A binding site that mixes oily and charged groups poses an awkward problem: a partner has to cover the hydrocarbon without stranding a charge away from water. The site considered here, on a PAS domain-containing protein, sets leucines, a proline and other nonpolar residues alongside arginines and an aspartate.

The target sequence is: MPPPIQKTPLLQQAQDYWDRIRGNRPMPARRDLDPAAIVPLLPHVVLMDVLRDGSPGAAWPIDFRYRLLGTLADANMSARYTGRRMSELPHQRPPGELWTGLQWVAEHRVPRVNSVPYVGPHKDFMKVVDIMLPLSEDGETVNMLFCVIDFVPRDTRPARSTPGIP

The starting design is a helical minibinder of 76 residues: MSEEEAERIAERFLRNPELMKQVFQMILAFYGDDELSPEEIVDRVLKLLAGLFSPEVAEVLEKYKERLLEFLREFR

Predicted starting complex, target first:
Amino acid sequence: MPPPIQKTPLLQQAQDYWDRIRGNRPMPARRDLDPAAIVPLLPHVVLMDVLRDGSPGAAWPIDFRYRLLGTLADANMSARYTGRRMSELPHQRPPGELWTGLQWVAEHRVPRVNSVPYVGPHKDFMKVVDIMLPLSEDGETVNMLFCVIDFVPRDTRPARSTPGIP
Amino acid sequence: MSEEEAERIAERFLRNPELMKQVFQMILAFYGDDELSPEEIVDRVLKLLAGLFSPEVAEVLEKYKERLLEFLREFR
Repeated sequence: MPPPIQKTPLLQQAQDYWDRIRGNRPMPARRDLDPAAIVPLLPHVVLMDVLRDGSPGAAWPIDFRYRLLGTLADANMSARYTGRRMSELPHQRPPGELWTGLQWVAEHRVPRVNSVPYVGPHKDFMKVVDIMLPLSEDGETVNMLFCVIDFVPRDTRPARSTPGIP
Repeated sequence: MSEEEAERIAERFLRNPELMKQVFQMILAFYGDDELSPEEIVDRVLKLLAGLFSPEVAEVLEKYKERLLEFLREFR
């Protein structure tokens, strides 16, 4: 059984904000976001466009494009992603946990907390958790994902003592 | 925050085009697909600056709205 995914105070702040601005609607719209109200979150934000192609036989019926990465989020990425589609990034195309999580949220229209593989400069000391918060202009179709990424110290007590592995 | 400190911070912001660009880029990422007037964009920039620095700094910068509007026109 995998350990439970840690919802840090930062992720809880993001979820509380999302719940507040949506009111009684299933999801808030993009224009309900106010960056001035979430200044402490801004370095951690990843804002994604959800792109849909309804053409028969489309290679990417759903895709995701980076609209904004906060300064801390961007500094810890393996490349510069702003403006890029995930389908254009070989390491982010399906299959993969990041794509699966974003697609799941786009389909189910509720928040999701995830543990994300981290390959950044502090990978020996830090792990990544995030929350993906769906946005919709009409309460039905998710058109953007408001994500908040947190870097958490690893519990690195001697986990690498498995000498019997072939 | 003293009025003098707020004026000093506002001046440094106005003389720092890279920081101005970053703040406008953030606002445009949140709102750029909306049909907001340039004035509405600058008002949101000022609101963000109140949170990033202080309300006092944003009040000083309100006097420079025309300069911020000029930056937005050239920024695009």

All structures and binding outcomes here are a computer model's predictions, with nothing measured at the bench. Each round makes replacements in the working design, the best one so far, and is judged against it.

The first round pairs Y31H with L46I. The binder's Tyr31, in helix 2, hydrogen-bonds to the backbone of target Leu33 and rests on target Pro35, while its Leu46, in helix 3, makes no lasting contact. The result is a predicted loss, and both replacements are dropped. His31 still meets the proline but lacks the hydrogen bond, perhaps because it is too short, although an effect of Ile46 cannot be excluded.

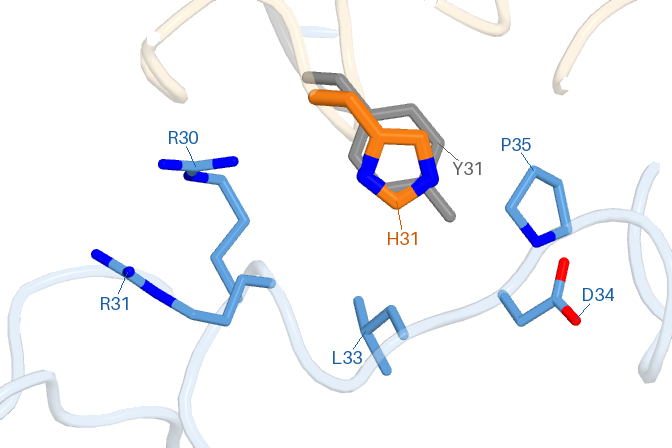
Y31H, with the old side chain in gray, the new one in orange, and target residues including Leu33 and Pro35 in blue. Each close-up shows one of several predicted models, with close polar atoms joined by dashes; the description keeps to bonds found in a majority of the models.

Next, K47E reverses the charge of the binder's Lys47, a helix 3 residue that forms a salt bridge with target Asp34 and leans on target Ala36. Computed binding goes down sharply. Glu47 puts a negative charge near that aspartate, so repulsion is the likely cause.

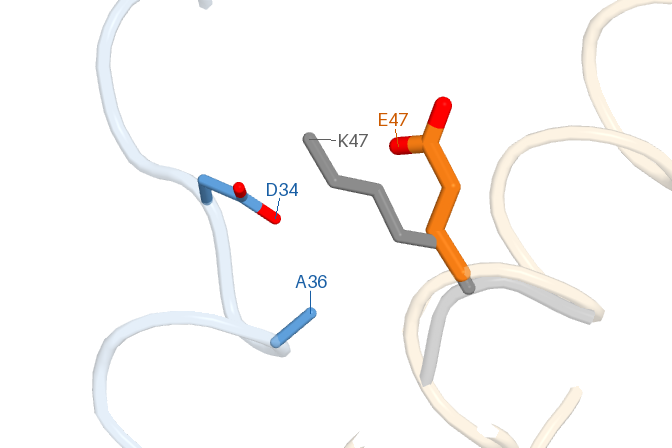
K47E beside target Asp34 and Ala36.

Round three puts charges in place of two helix 2 aromatics, with F30D and Y31K. Next to Tyr31, the binder's Phe30 nestles among target Leu33, Pro35, Leu42, Leu47 and Leu68 and makes a backbone hydrogen bond to target Arg30. Predicted binding is far weaker, and the model can no longer place the binder reliably. Charged groups probably suit this oily patch poorly, though the two effects cannot be separated.

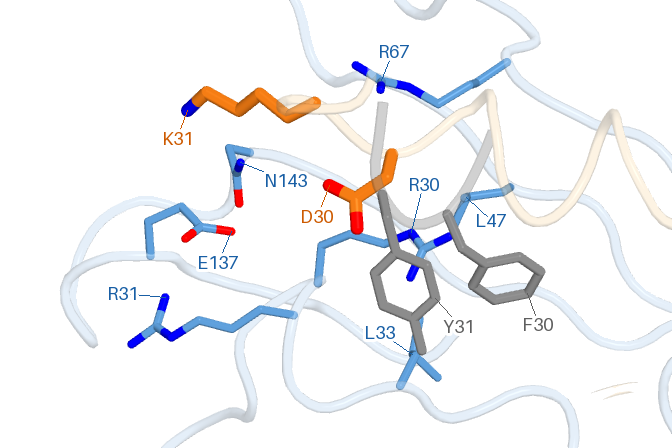
F30D and Y31K with target residues including Arg30, Leu33, Leu47 and Arg67.

F30Y adds a hydroxyl to the same phenylalanine, while D34E lengthens the binder's own Asp34, a loop residue salt-bridged to target Arg30. The modelled interaction gets much weaker. Glu34 keeps the bridge, and Tyr30 hydrogen-bonds to the target backbone at Arg30 and Leu33. However, the ring leaves target Leu42 and Leu68, and binder Tyr31 loses both its original contacts. Accommodating the hydroxyl may displace the aromatic pair, though the longer acid could contribute.

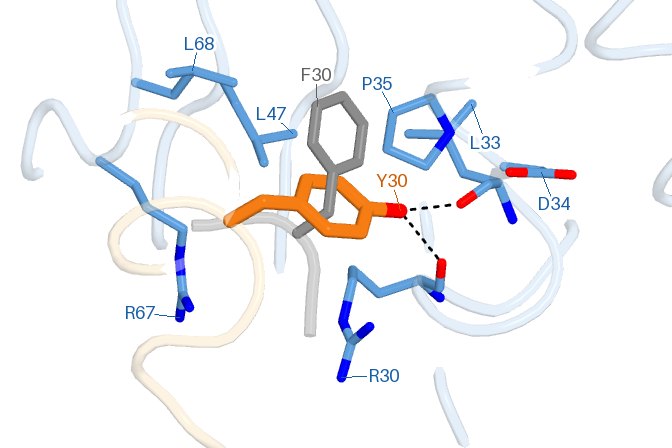
F30Y among target residues including Arg30, Leu33, Pro35 and Leu47.

In round five, M26I changes the binder's Met26, which lies in helix 2 against target Leu42. This brings a predicted gain, and Ile26 joins the working design. Its contact is now with target Pro35. A branched, less flexible side chain may fit more snugly against the proline's rigid ring.

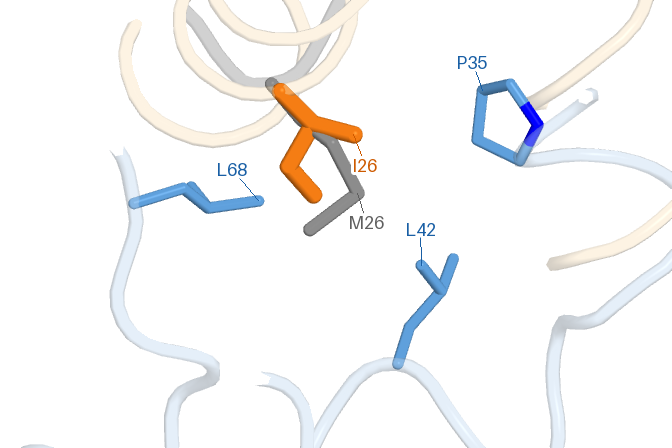
M26I with target Pro35, Leu42 and Leu68.

Earlier in helix 2, Q22L replaces a glutamine that has no consistent partner on the target. Computed binding holds about level, so Gln22 stays. Leu22 does reach target Thr71, but the added contact apparently counts for little.

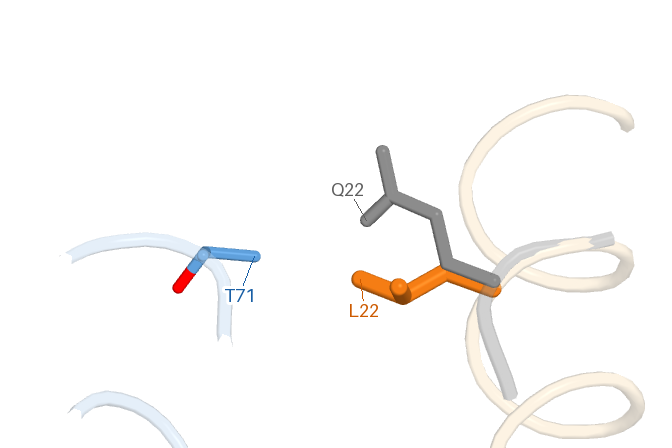
Q22L next to target Thr71.

L48F enlarges the binder's Leu48, which meets target Pro35 from helix 3. Predicted binding is weaker. Phe48 spreads across target Pro35, Ala36, Val39 and Leu42, while binder Ile26 loses its hold on the proline. The ring seems to win its broader contact at a useful neighbour's expense.

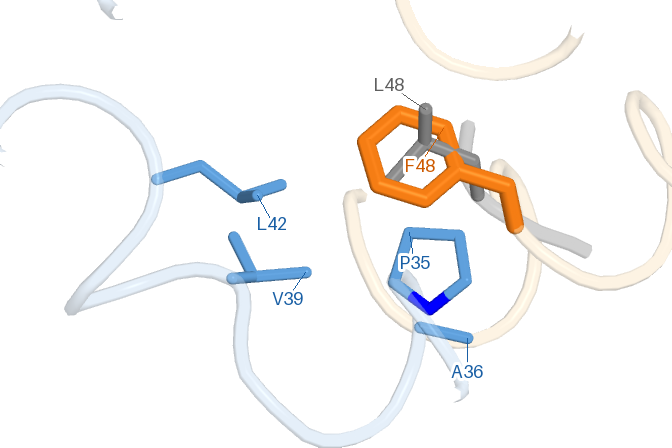
L48F against target Pro35, Ala36, Val39 and Leu42.

Round eight combines L28Q and D33Q. The binder's Leu28, in helix 2, only grazes target Arg67, whereas its loop residue Asp33 forms a salt bridge with that arginine. A large predicted loss follows. Gln28 grazes the target as before, but Gln33 finds no stable partner, and binder Asp34 also loses its bridge to target Arg30. Undoing the loop's charge pairing is the likeliest explanation, though neither replacement is tested alone.

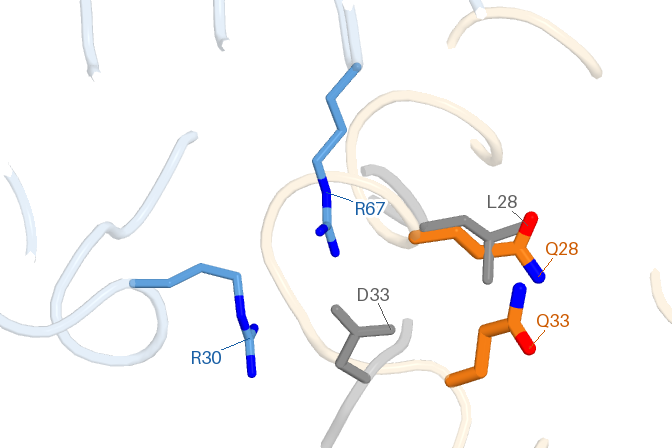
D33Q and L28Q with target Arg30 and Arg67.

G51A and L52R alter adjacent helix 3 positions, where the binder's Gly51 brushes target Val39 and its Leu52 sits against that valine. Computed binding goes up, and both are carried forward alongside Ile26. Ala51 now rests on target Ala36, while Arg52 only skims the valine. The new methyl group may fill a small gap and steady the helix, but the credit belongs to the pair.

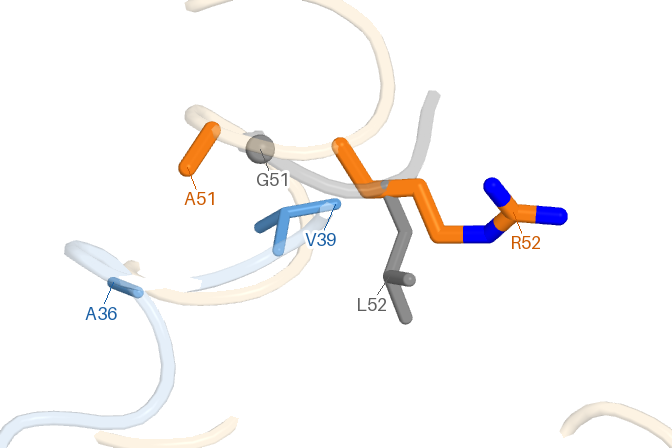
G51A and L52R near target Ala36 and Val39.

Round ten tries R15N in helix 1 and L28F in helix 2, where neither old residue consistently touches the target in the working design. Predicted binding is essentially unchanged, and neither is kept. Asn15 makes no lasting contact, and Phe28 scarcely reaches target Arg67. Binder Tyr31 loses its hydrogen bond to target Leu33, which suggests that this bond is not always essential.

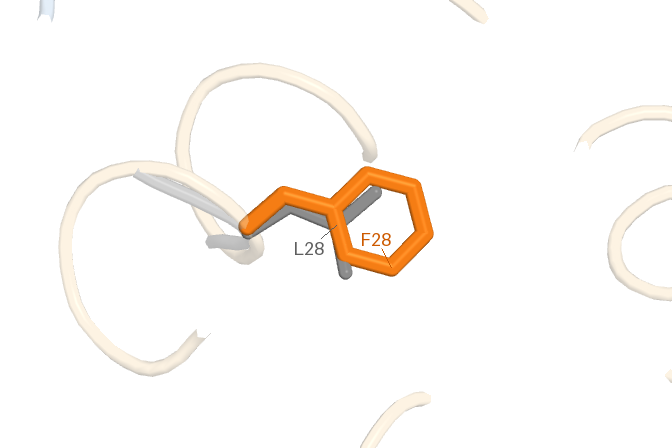
L28F, with no target residue near enough to draw.

K21R exchanges one positive side chain for another at a helix 2 position with no regular target contact. The modelled interaction stays much the same, and Lys21 remains. Arg21 finds no partner either, which probably explains the indifference.

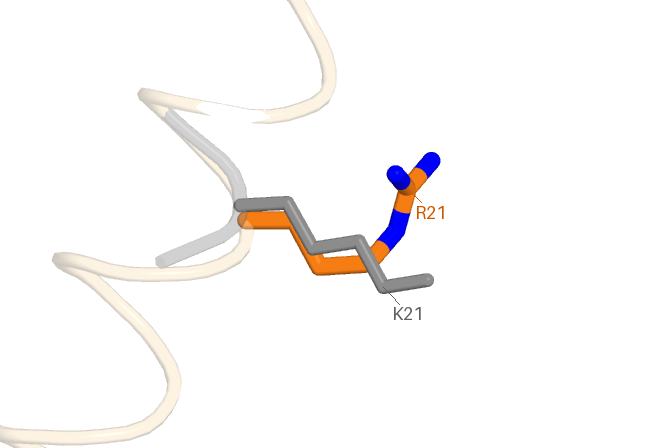
K21R, with no target residue in drawing range.

E39S removes a negative charge from helix 3, where the binder's Glu39 does not engage the target. There is no clear predicted gain or loss, so the working design stands. Ser39 also stays out of the interface, and this charge seems to matter little.

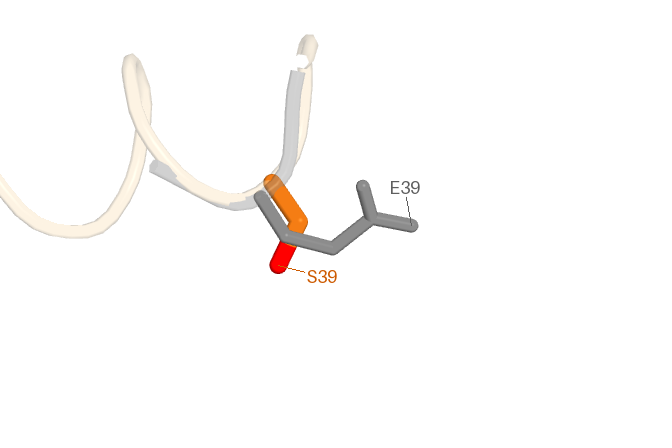
E39S, without any target residue close enough to show.

Then come A29V and K47F. The binder's Ala29, in helix 2, touches target Leu68 and makes a backbone hydrogen bond to target Arg67, while its Lys47 pairs with target Asp34. Computed binding goes down steeply. Val29 keeps only glancing contacts, Phe47 meets target Ala36 but cannot form a salt bridge, and binder Tyr31 loses its hydrogen bond. New contacts from binder Asp33 and Leu48 evidently fail to compensate. Valine may be too bulky for so close an approach, though the phenylalanine could share the blame.

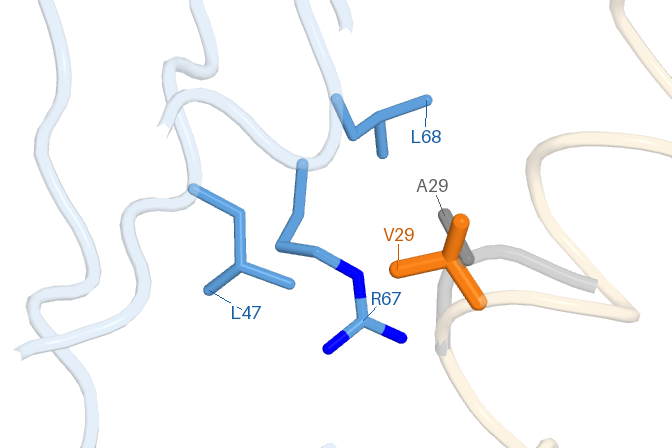
A29V facing target Leu47, Arg67 and Leu68.

I26L and L48I swap isomers at two binder positions that both touch target Pro35. The modelled interaction gets weaker. Both retain the proline contact, with Leu26 adding target Leu42 and Ile48 adding target Ala36, and binder Tyr31 gains a backbone hydrogen bond to target Arg30. These contacts do not explain the decline.

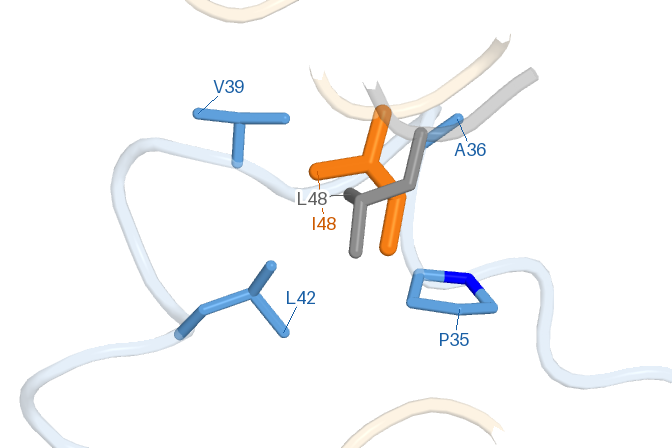
L48I with target Pro35, Ala36, Val39 and Leu42.

A51L puts a larger side chain where the binder's Ala51 meets target Ala36. The predicted loss is large. Leu51 still touches that alanine, but binder Leu48 comes away from target Pro35. The extra bulk plausibly props helix 3 off the surface.

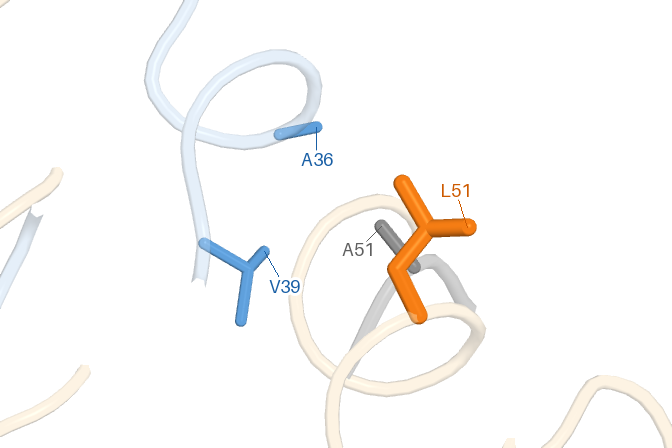
A51L beside target Ala36 and Val39.

K47L replaces the binder's Lys47, the partner of target Asp34 and Ala36, with a neutral side chain. Predicted binding is about the same, and the lysine stays. The leucine has no salt bridge and hardly reaches the alanine, while binder Ile26 picks up target Leu42. The bridge thus looks dispensable, supporting repulsion as the reason for the earlier result with glutamate.

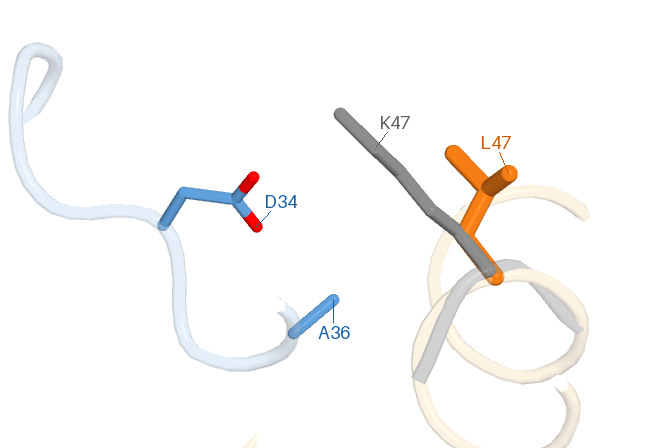
K47L near target Asp34 and Ala36.

The best design overall carries M26I, G51A and L52R, with a confidently modelled interface and stronger predicted binding than the start. Its sequence is: MSEEEAERIAERFLRNPELMKQVFQIILAFYGDDELSPEEIVDRVLKLLAARFSPEVAEVLEKYKERLLEFLREFR

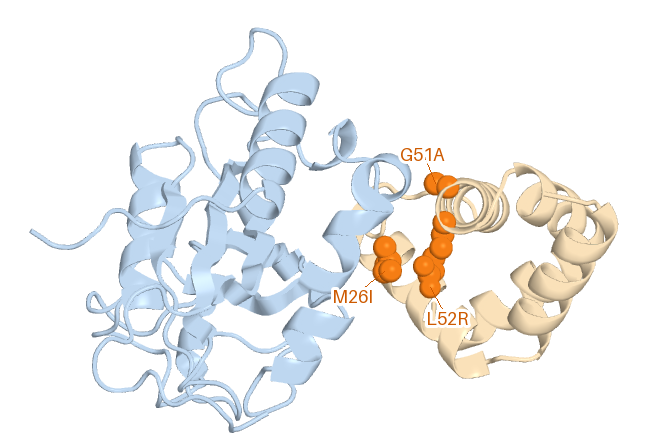
The final complex, with the target in pale blue, the binder in pale orange, and the side chains changed by M26I, G51A and L52R as orange spheres.

For this target, the predictions favor a closely fitted nonpolar centre with matching charges beside it. The binder's aromatic Phe30 and Tyr31 cover the patch around target Pro35, supported by isoleucine at 26 and leucine at 48. Small alanines suit binder positions 29 and 51, the latter adopted together with Arg52. In the binder's loop, acidic Asp33 and Asp34 pair with target Arg67 and Arg30, respectively. Binder position 47 accepts lysine or leucine.

The predictions argue against an acid at binder position 47 and against extra bulk at 48 or 51. On the less direct evidence of paired replacements, they also disfavor making the aromatic pair more polar, enlarging Ala29 or neutralizing Asp33. They tend to favor side chains that preserve their neighbours' fit over ones that simply touch more of the target.